# Side-chain chemistry of a minibinder against a LysR substrate-binding domain

The site posed a problem of mixed chemistry: a binder had to cover nonpolar side chains on helices and strands while accommodating the backbone groups, histidines and arginines around them. The target was a LysR substrate-binding domain-containing protein from an unclassified Pseudoflavonifractor, and the binder had 73 residues. All structures and binding outcomes here were predicted by modelling, and none was measured.

Target sequence: MDELDPEVYEFHPIYRDKLVLVYRNTQEGIPAEECVSLSQLSQLPFVLMSDESVLHNLCVRQFHRENFHPSVIYTAARHRYLLSLVNSGLGVTILPKALVNTDLFPDLCCKDLSGDMESLIGVVRLKHAHLSAGAEHLYEFFAQQGILTQEP

Starting binder: MLFFFFFYNEKLAKKIIKQAVESLRKKFPVREHPKKYDEEDGRLEIEIYDEDDNLLAVFKYDGDNDSLFFYFD

In silico complex, binder last:
């Protein structure tokens, strides 16, 4: 979900994925429930994407919304580096489920998060700018599609 | 204008690119010039041109960053 000024931009979501807690299977302090709230995670060390990433901002906005203030002990520039840090046991993270590559990192586990945390990706145009006929066609094509979900 | 799609799944990215190209063909005389890498975490890039060889769009998937780009003019 992008932070876009709606007076400047139009946004139409195309793809939706839920955010999940990602942790190494030996991580201590993980609640037993299949779905956990952010408040249950306050004592866990977190690793996040760097603050220049959309994923970082997505997480931090949701943390603010839920008055959640985790200990963020490291940031990574790319999600594969982030996953390797989680796999090493350094900390836990929150990512869209589609990004959790258990083929590369078979010791990683996920749990659903309460509160409908989700990632939205879609098409953006300037609201008042004229687009070429081809660009306008592509925008309208994507804007009229139903929202897709992650496939395994 | 650059549209950013964030995908881990190359099959989904290819499906979306295919649908976009098919949609363009219904309205415009366009052709594509695909560039590909064979690796699953590699790159997929397709350039779309009109009949006069003007670049209309680029669809780009980058497996290392799990990102899909559209380029429009």
């Amino acid at each position: 979900m992008d932070e876009l000024d709606p007076e400047v931009y139009e946004f139409h979501p195309i793809y939706r994925d839920k955010l999940v807690l990602v942790y190494r299977n030996t991580q201590e302090g993980i609640p037993a429930e299949e779905c956990v709230s952010l408040s249950q995670l306050s004592q866990l060390p977190f690793v996040l994407m760097s603050d220049e990433s959309v994923l970082h901002n997505l997480c931090v906005r949701q943390f603010h919304r839920e008055n959640f203030h985790p200990s963020v002990i490291y940031t990574a520039a790319r999600h594969r580096y982030l996953l390797s840090l989680v796999n090493s046991g350094l900390g836990v993270t929150i990512l869209p489920k589609a990004l959790v590559n258990t083929d590369l990192f078979p010791d990683l586990c996920c749990k659903d998060l309460s509160g409908d945390m989700e990632s939205l990706i879609g098409v953006v145009r300037l609201k008042h700018a004229h687009l070429s006929a081809g660009a306008e066609h592509l925008y309208e094509f994507f804007a009229q599609q139903g929202i897709l979900t992650q496939e395994p | 204008m650059l549209f950013f799609f964030f995908f881990y799944n190359e099959k989904l990215a290819k499906k979306i690119i295919k649908q976009a190209v098919e949609s363009l063909r219904k309205k415009f005389p366009v052709r594509e010039h695909p560039k590909k890498y064979d690796e699953e975490d590699g790159r997929l890039e397709i350039e779309i041109y009109d009949e006069d060889d003007n670049l209309l769009a680029v669809f780009k998937y980058d497996g290392d960053n799990d990102s899909l780009f559209f380029y429009f003019d």

Each variant was made from the best design so far and compared with it. All mutations were in the binder.

## 1. Positions 3 and 48

Phe3 to Leu with Ile48 to Val was computed to be favorable, and both mutations were kept. On the binder's first strand, Phe3 had rested against target Val123, Val124, Arg125 and Tyr139, whereas Leu3 formed a backbone hydrogen bond with Val124. Position 48 had no lasting contact in either form. Better strand pairing may explain the gain, but neither mutation was tested alone.

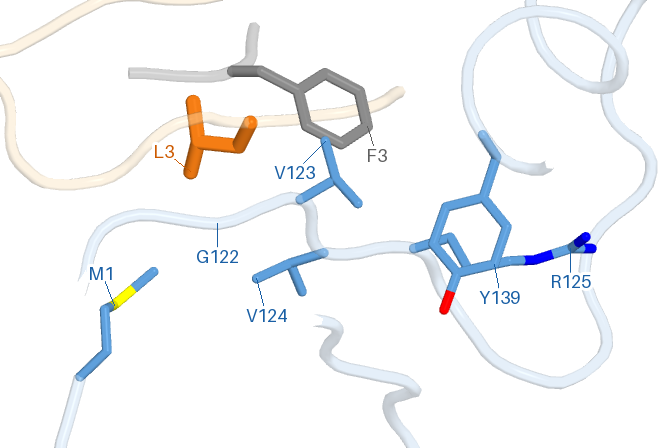
Phe3 to Leu near target Val123, Val124, Arg125 and Tyr139, with the old side chain gray, the new one orange and target residues blue. In every panel, a dashed line is a polar contact in that particular model; the text counts only contacts that most of the models share.

## 2. Position 59

Changing Phe59 to Tyr made the binder less likely to bind, by the model. The phenylalanine, on the fourth strand, had lain against target Leu138, and the variant could not be placed reliably. The added hydroxyl may have lacked room or a polar partner there.

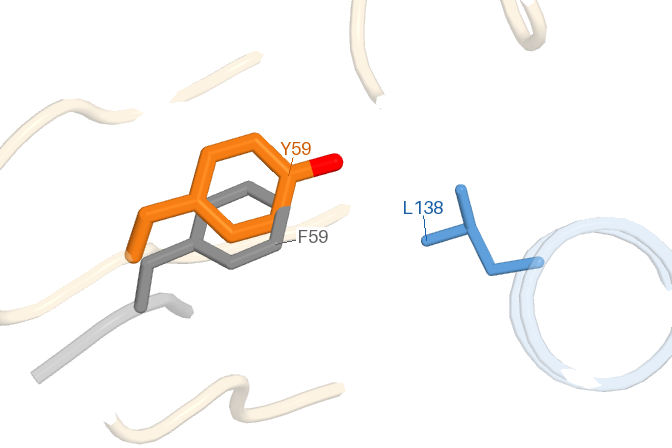
Phe59 to Tyr beside target Leu138.

## 3. Position 7

Phe7 to Tyr was computed to be neutral and was not kept. Both rings touched target Ile121 from the loop after the first strand, so this position appeared to tolerate a hydroxyl without profiting from it.

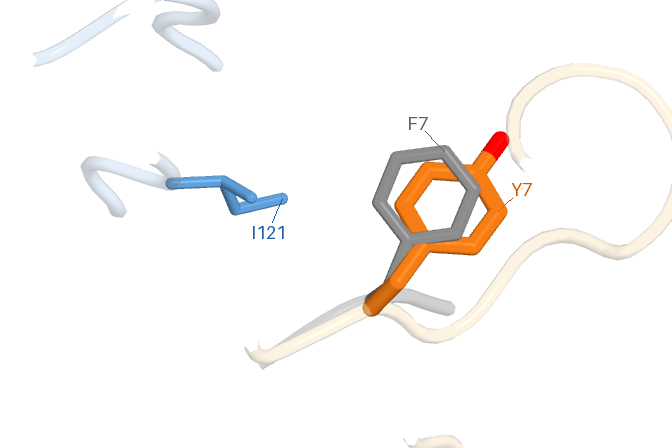
Phe7 to Tyr beside target Ile121.

## 4. Positions 2, 27 and 57

Together, Leu2 to Phe, Lys27 to Leu and Ala57 to Ile were computed to be unfavorable. Leu2 had contacted target Val124, Arg125 and Tyr139, Lys27 on the helix had met target His137, and Ala57 had grazed target Leu138. The variant's binding mode was uncertain, and no single mutation could be blamed.

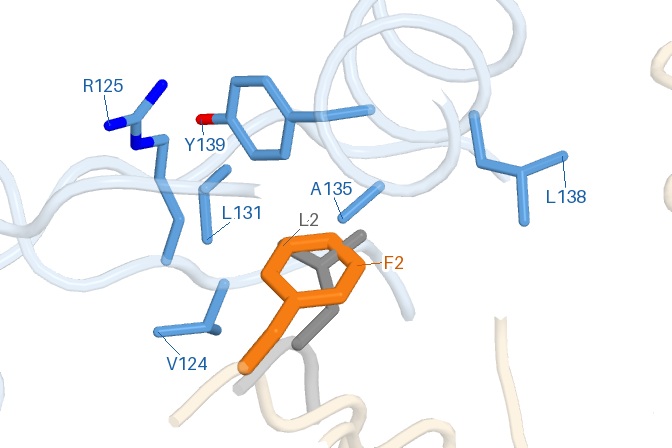
Leu2 to Phe near target Val124, Arg125 and Tyr139.

## 5. Position 57

With Ala57 to Lys, the model rated binding less likely. The small strand residue had sat just within reach of target Leu138, and lysine left the complex without a dependable geometry. Since the Ile57 variant had also fared poorly, space may have been limited here.

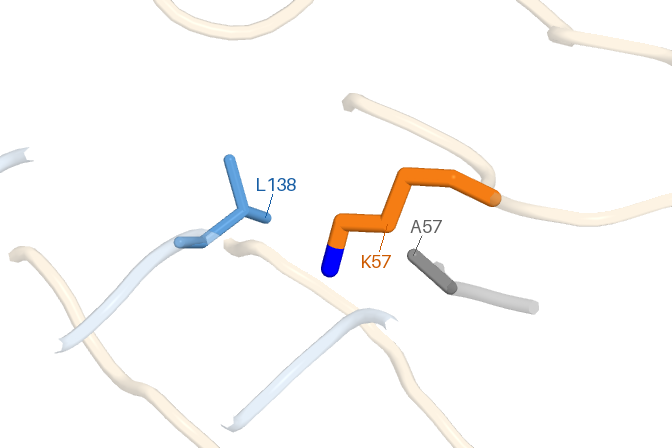
Ala57 to Lys beside target Leu138.

## 6. Position 8

Tyr8 to Leu made binding far more likely, by the model, and was carried forward. The loop residue exchanged target Leu99 for Ile121, and the binder shifted on the target. Leu3 gave up its backbone hydrogen bond and settled against target Val123, Leu138 and Tyr139, while binder Leu2 left target Arg125 and binder Phe4 left target Ile14. The smaller aliphatic side chain probably allowed a better seating of the whole strand.

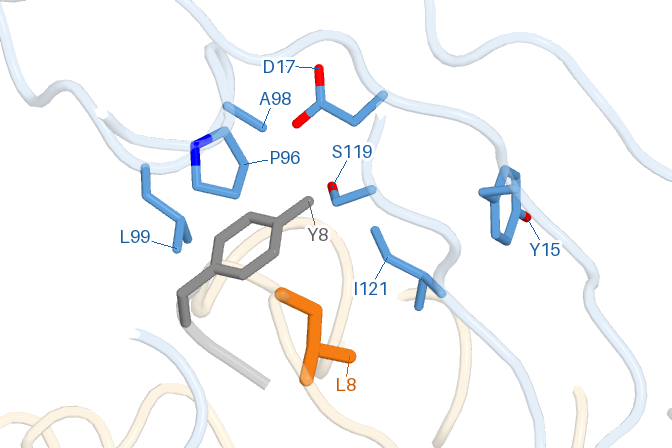
Tyr8 to Leu near target Leu99 and Ile121.

## 7. Positions 3, 24 and 41

The combination of Leu3 to Gly, Leu24 to Ile and Asp41 to Tyr was computed to be strongly unfavorable. Gly3 lost leucine's contacts with target Val123, Leu138 and Tyr139 and only skimmed Val124. On the helix, Ile24 kept target Leu138 but lost Gly134, and loop position 41 stayed at the fringe of target Arg80. Removing the Leu3 side chain was the likeliest cause, though this variant did not isolate it.

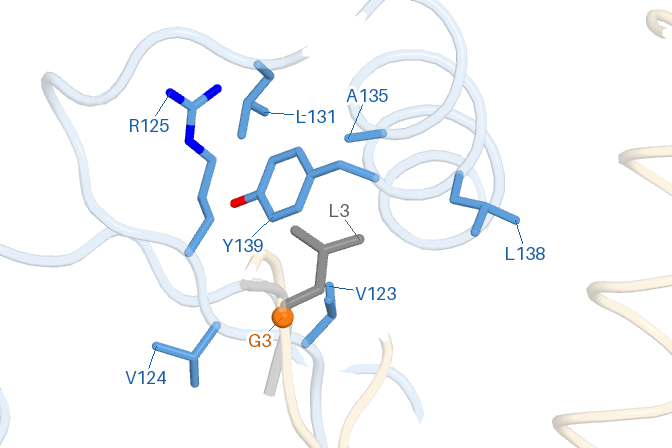
Leu3 to Gly among target Val123, Val124, Leu138 and Tyr139.

## 8. Positions 4, 15 and 24

A variant carrying Phe4 to His, Lys15 to Ile and Leu24 to Ile was less likely to bind, by the model. His4 preserved the backbone hydrogen bond to target Val124 but lost phenylalanine's packing against it. Helix position 15 remained marginal to target Tyr15, and Ile24 again lost target Gly134. Binder Phe6 and Phe7 also left target Val54 and Leu58, respectively, suggesting a general loosening of nonpolar contact.

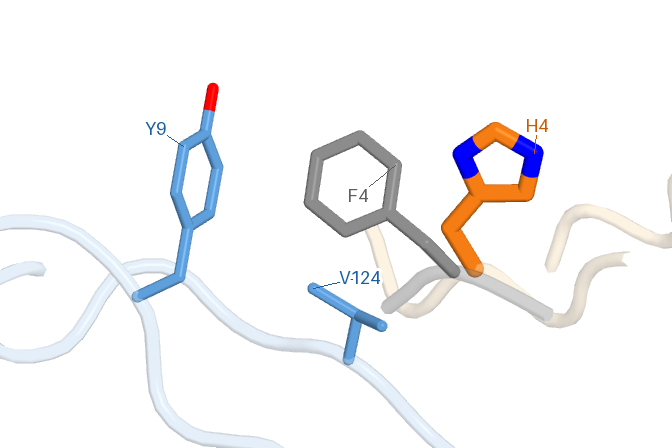
Phe4 to His near target Tyr9 and Val124.

## 9. Positions 7 and 40

Phe7 to His with Glu40 to Lys left the predicted likelihood of binding about the same, and neither was kept. Since the shift in variant 6, Phe7 had faced target Val54, Leu55 and Leu58. Histidine retained these and hydrogen-bonded to target Ser119, as a flat ring with polar nitrogens can. Strand position 40 made no consistent contact with either charge.

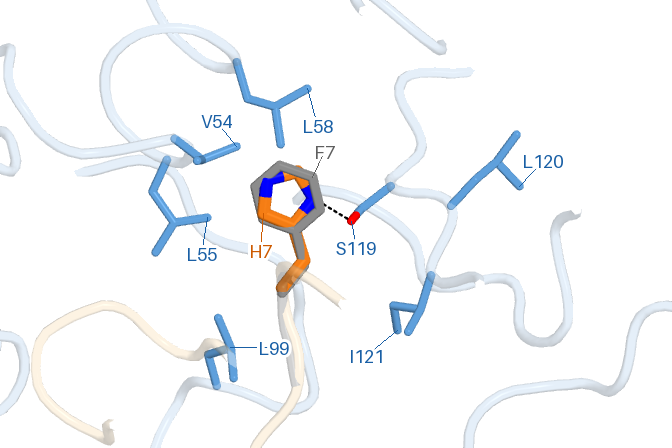
Phe7 to His near target Val54, Leu55, Leu58 and Ser119.

## 10. Position 66

Asp66 to Val was computed to be highly unfavorable. From the fifth strand, aspartate had hydrogen-bonded to target His79 and touched Leu99, whereas valine held neither. Binder Phe4 also lost its pairing with target Val124. New hydrogen bonds from binder Asn9 and Asp64 did not compensate, which suggested that a polar group at 66 helped position the binder.

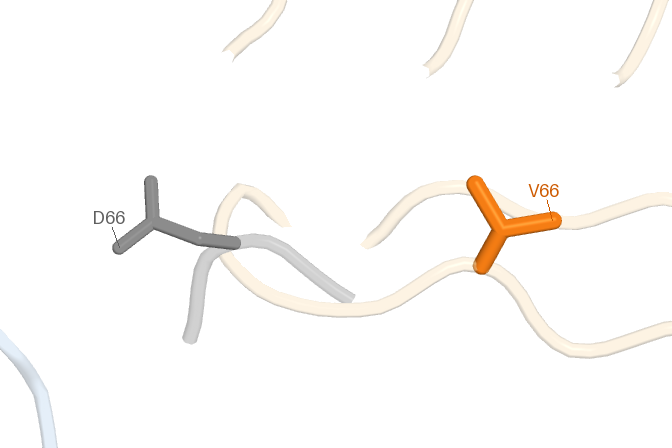
Asp66 to Val, with the old binder laid onto the new pose and no target residue close enough to draw.

## 11. Positions 1, 12 and 64

Met1 to Val, Leu12 to Val and Asp64 to Leu together made binding much less likely, by the model. Val1 lost methionine's contacts with target His130, Leu131 and Ser132, and Val12 on the helix no longer reached target Ile121. In its loop, Leu64 still touched target Arg78 but could not form aspartate's salt bridge. Binder Phe4 again lost its hydrogen bond to target Val124. Shorter reach and lost charge were both plausible causes.

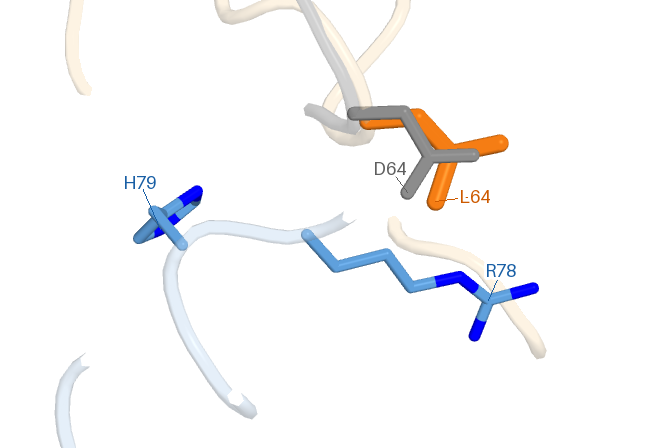
Asp64 to Leu near target Arg78 and His79.

## 12. Position 64

Asp64 to Glu was computed to make little difference and was not retained. The longer acid stayed against target Arg78 and replaced the salt bridge with a hydrogen bond to the backbone of target His79. That particular salt bridge therefore seemed replaceable.

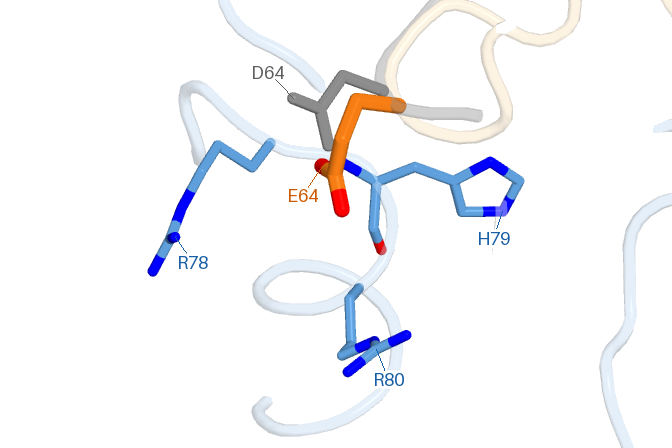
Asp64 to Glu near target Arg78, His79 and Arg80.

## 13. Positions 7, 19 and 66

Phe7 to His, Gln19 to Met and Asp66 to Asn gave a design more likely to bind, by the model, and all three were kept. His7 retained target Val54, Leu55 and Leu58, touched target Met1 and hydrogen-bonded to target Glu3. On the helix, Gln19 had met only target Phe141, while Met19 also reached Phe142 and Gln145, as suits a flexible, nonpolar chain beside aromatic rings. Asn66 preserved the hydrogen bond to target His79 and the Leu99 contact, and fitted closer against the histidine. His7 had appeared in a neutral variant earlier, but the gain could not be assigned to any one mutation.

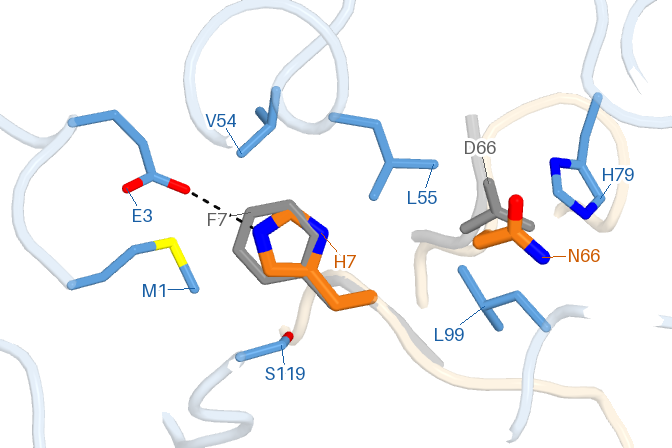
Phe7 to His and Asp66 to Asn near target Glu3, Val54, Leu55, His79 and Leu99.

## 14. Positions 20 and 64

Pairing Ala20 to Ile with Asp64 to Asn was computed to be very unfavorable. Ala20 had fitted against target Leu138 and Phe142, and Asp64 had formed a salt bridge with target Arg78 and a backbone hydrogen bond with His79. No trustworthy arrangement emerged for the variant. Crowding under the helix, loss of the charge, or both may have been responsible.

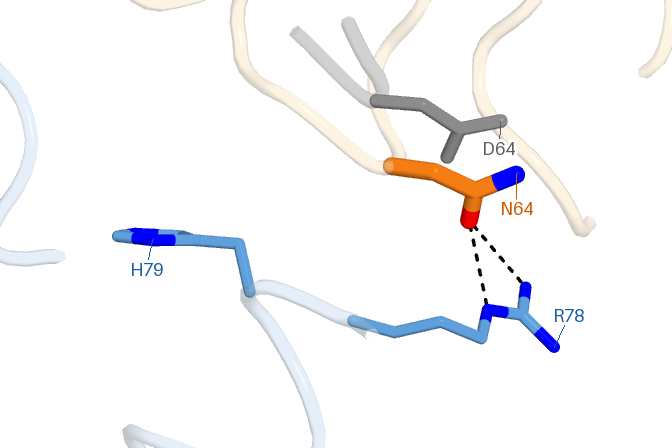
Asp64 to Asn near target Arg78 and His79.

## 15. Position 41

For Asp41 to Leu, the model found binding about as likely as before, and aspartate was retained. Asp41 had by then formed a salt bridge with target Arg80, which leucine only brushed. The ion pair apparently contributed little, as is common for those exposed to water.

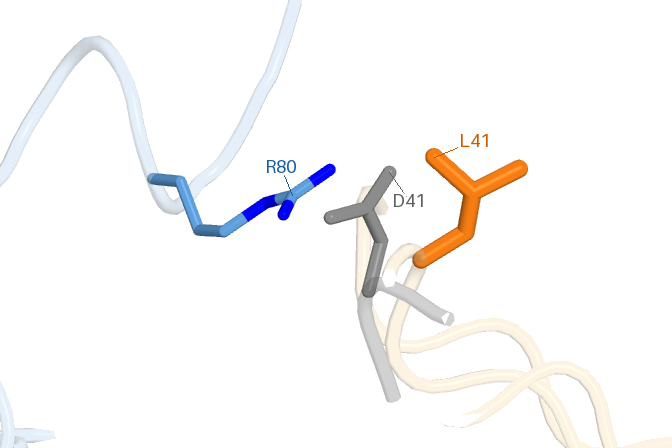
Asp41 to Leu beside target Arg80.

## 16. Position 3

On its own, Leu3 to Gly made binding far less likely, by the model. Leucine had been nestled among target Val123, Arg125, Leu131, Ala135, Leu138 and Tyr139, while glycine kept only a faint contact with Val124. Binder Met1 and Phe6 lost contacts too. Glycine probably left a hydrophobic pocket empty and made the strand more flexible, which supported the reading of variant 7.

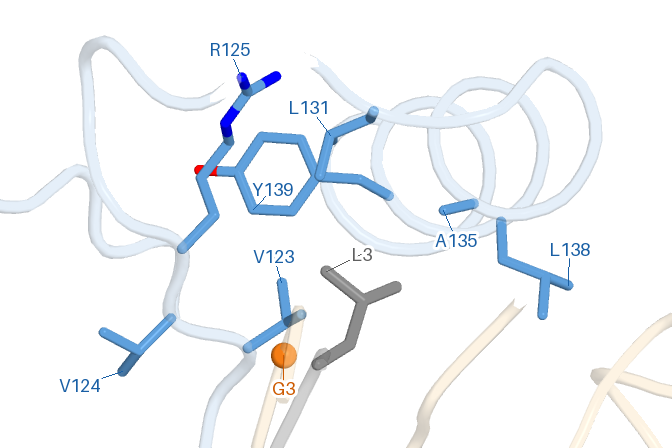
Leu3 to Gly among target Val123, Arg125, Leu131, Ala135, Leu138 and Tyr139.

## 17. Position 66

Asn66 to Ala was computed to be markedly unfavorable. Alanine lost both the hydrogen bond to target His79 and the contact with Leu99. Binder Asp64 took up a hydrogen bond to His79, but contacts along the first strand thinned. As with valine, the likely deficit was a side chain able to hydrogen-bond from this position.

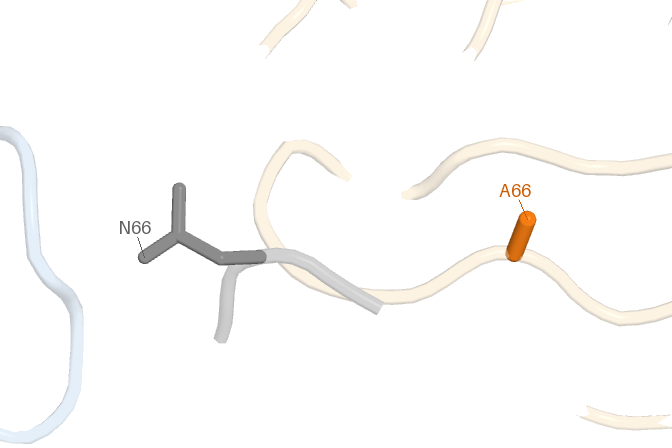
Asn66 to Ala, with the old binder laid onto the new pose and no target residue near enough to show.

## The resulting design

Variant 13 was the best overall. It carried Leu3, His7, Leu8, Met19, Val48 and Asn66, had a confidently modelled interface, and was far more likely to bind than the starting design, by the model.

Final binder: MLLFFFHLNEKLAKKIIKMAVESLRKKFPVREHPKKYDEEDGRLEIEVYDEDDNLLAVFKYDGDNNSLFFYFD

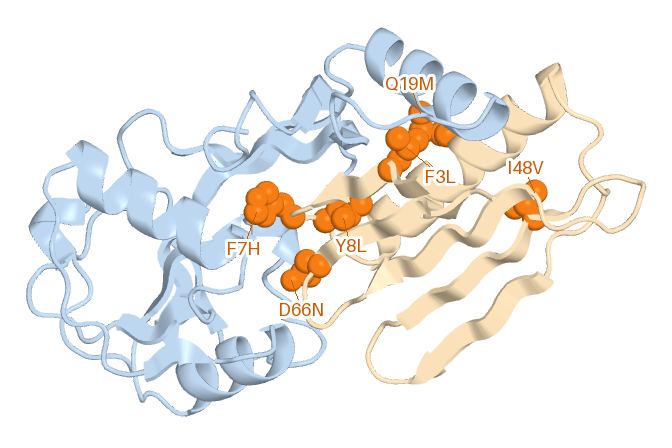
The whole final complex, with the target pale blue, the binder pale orange and side chains that differ from the start as orange spheres.

## What the predictions favored

The predictions favored a binder strand paired through Phe4 with target Val124 and flanked by aliphatic side chains: Leu3 in the pocket lined by target Val123, Leu138 and Tyr139, and Leu8 against target Ile121. Position 66 needed a hydrogen-bonding partner for target His79, either Asp or Asn. Single mutations gave the clearest support for positions 3, 8 and 66.

Binder Met19, Ala20, Leu24, Phe59, Phe70 and Phe72 covered the target helix bearing Leu138, Phe141 and Phe142 with nonpolar surface, although most were never varied alone. Position 7 accepted several aromatic rings, position 64 accepted either acid, and the salt bridge at 41 appeared dispensable.

The changes to avoid, by the model, were glycine at 3, tyrosine at 8, valine or alanine at 66, and lysine at 57 or tyrosine at 59 beside target Leu138. Shortening residues 1 and 12, enlarging Ala20 and neutralizing Asp64 also warranted caution, though each was tested only in combination.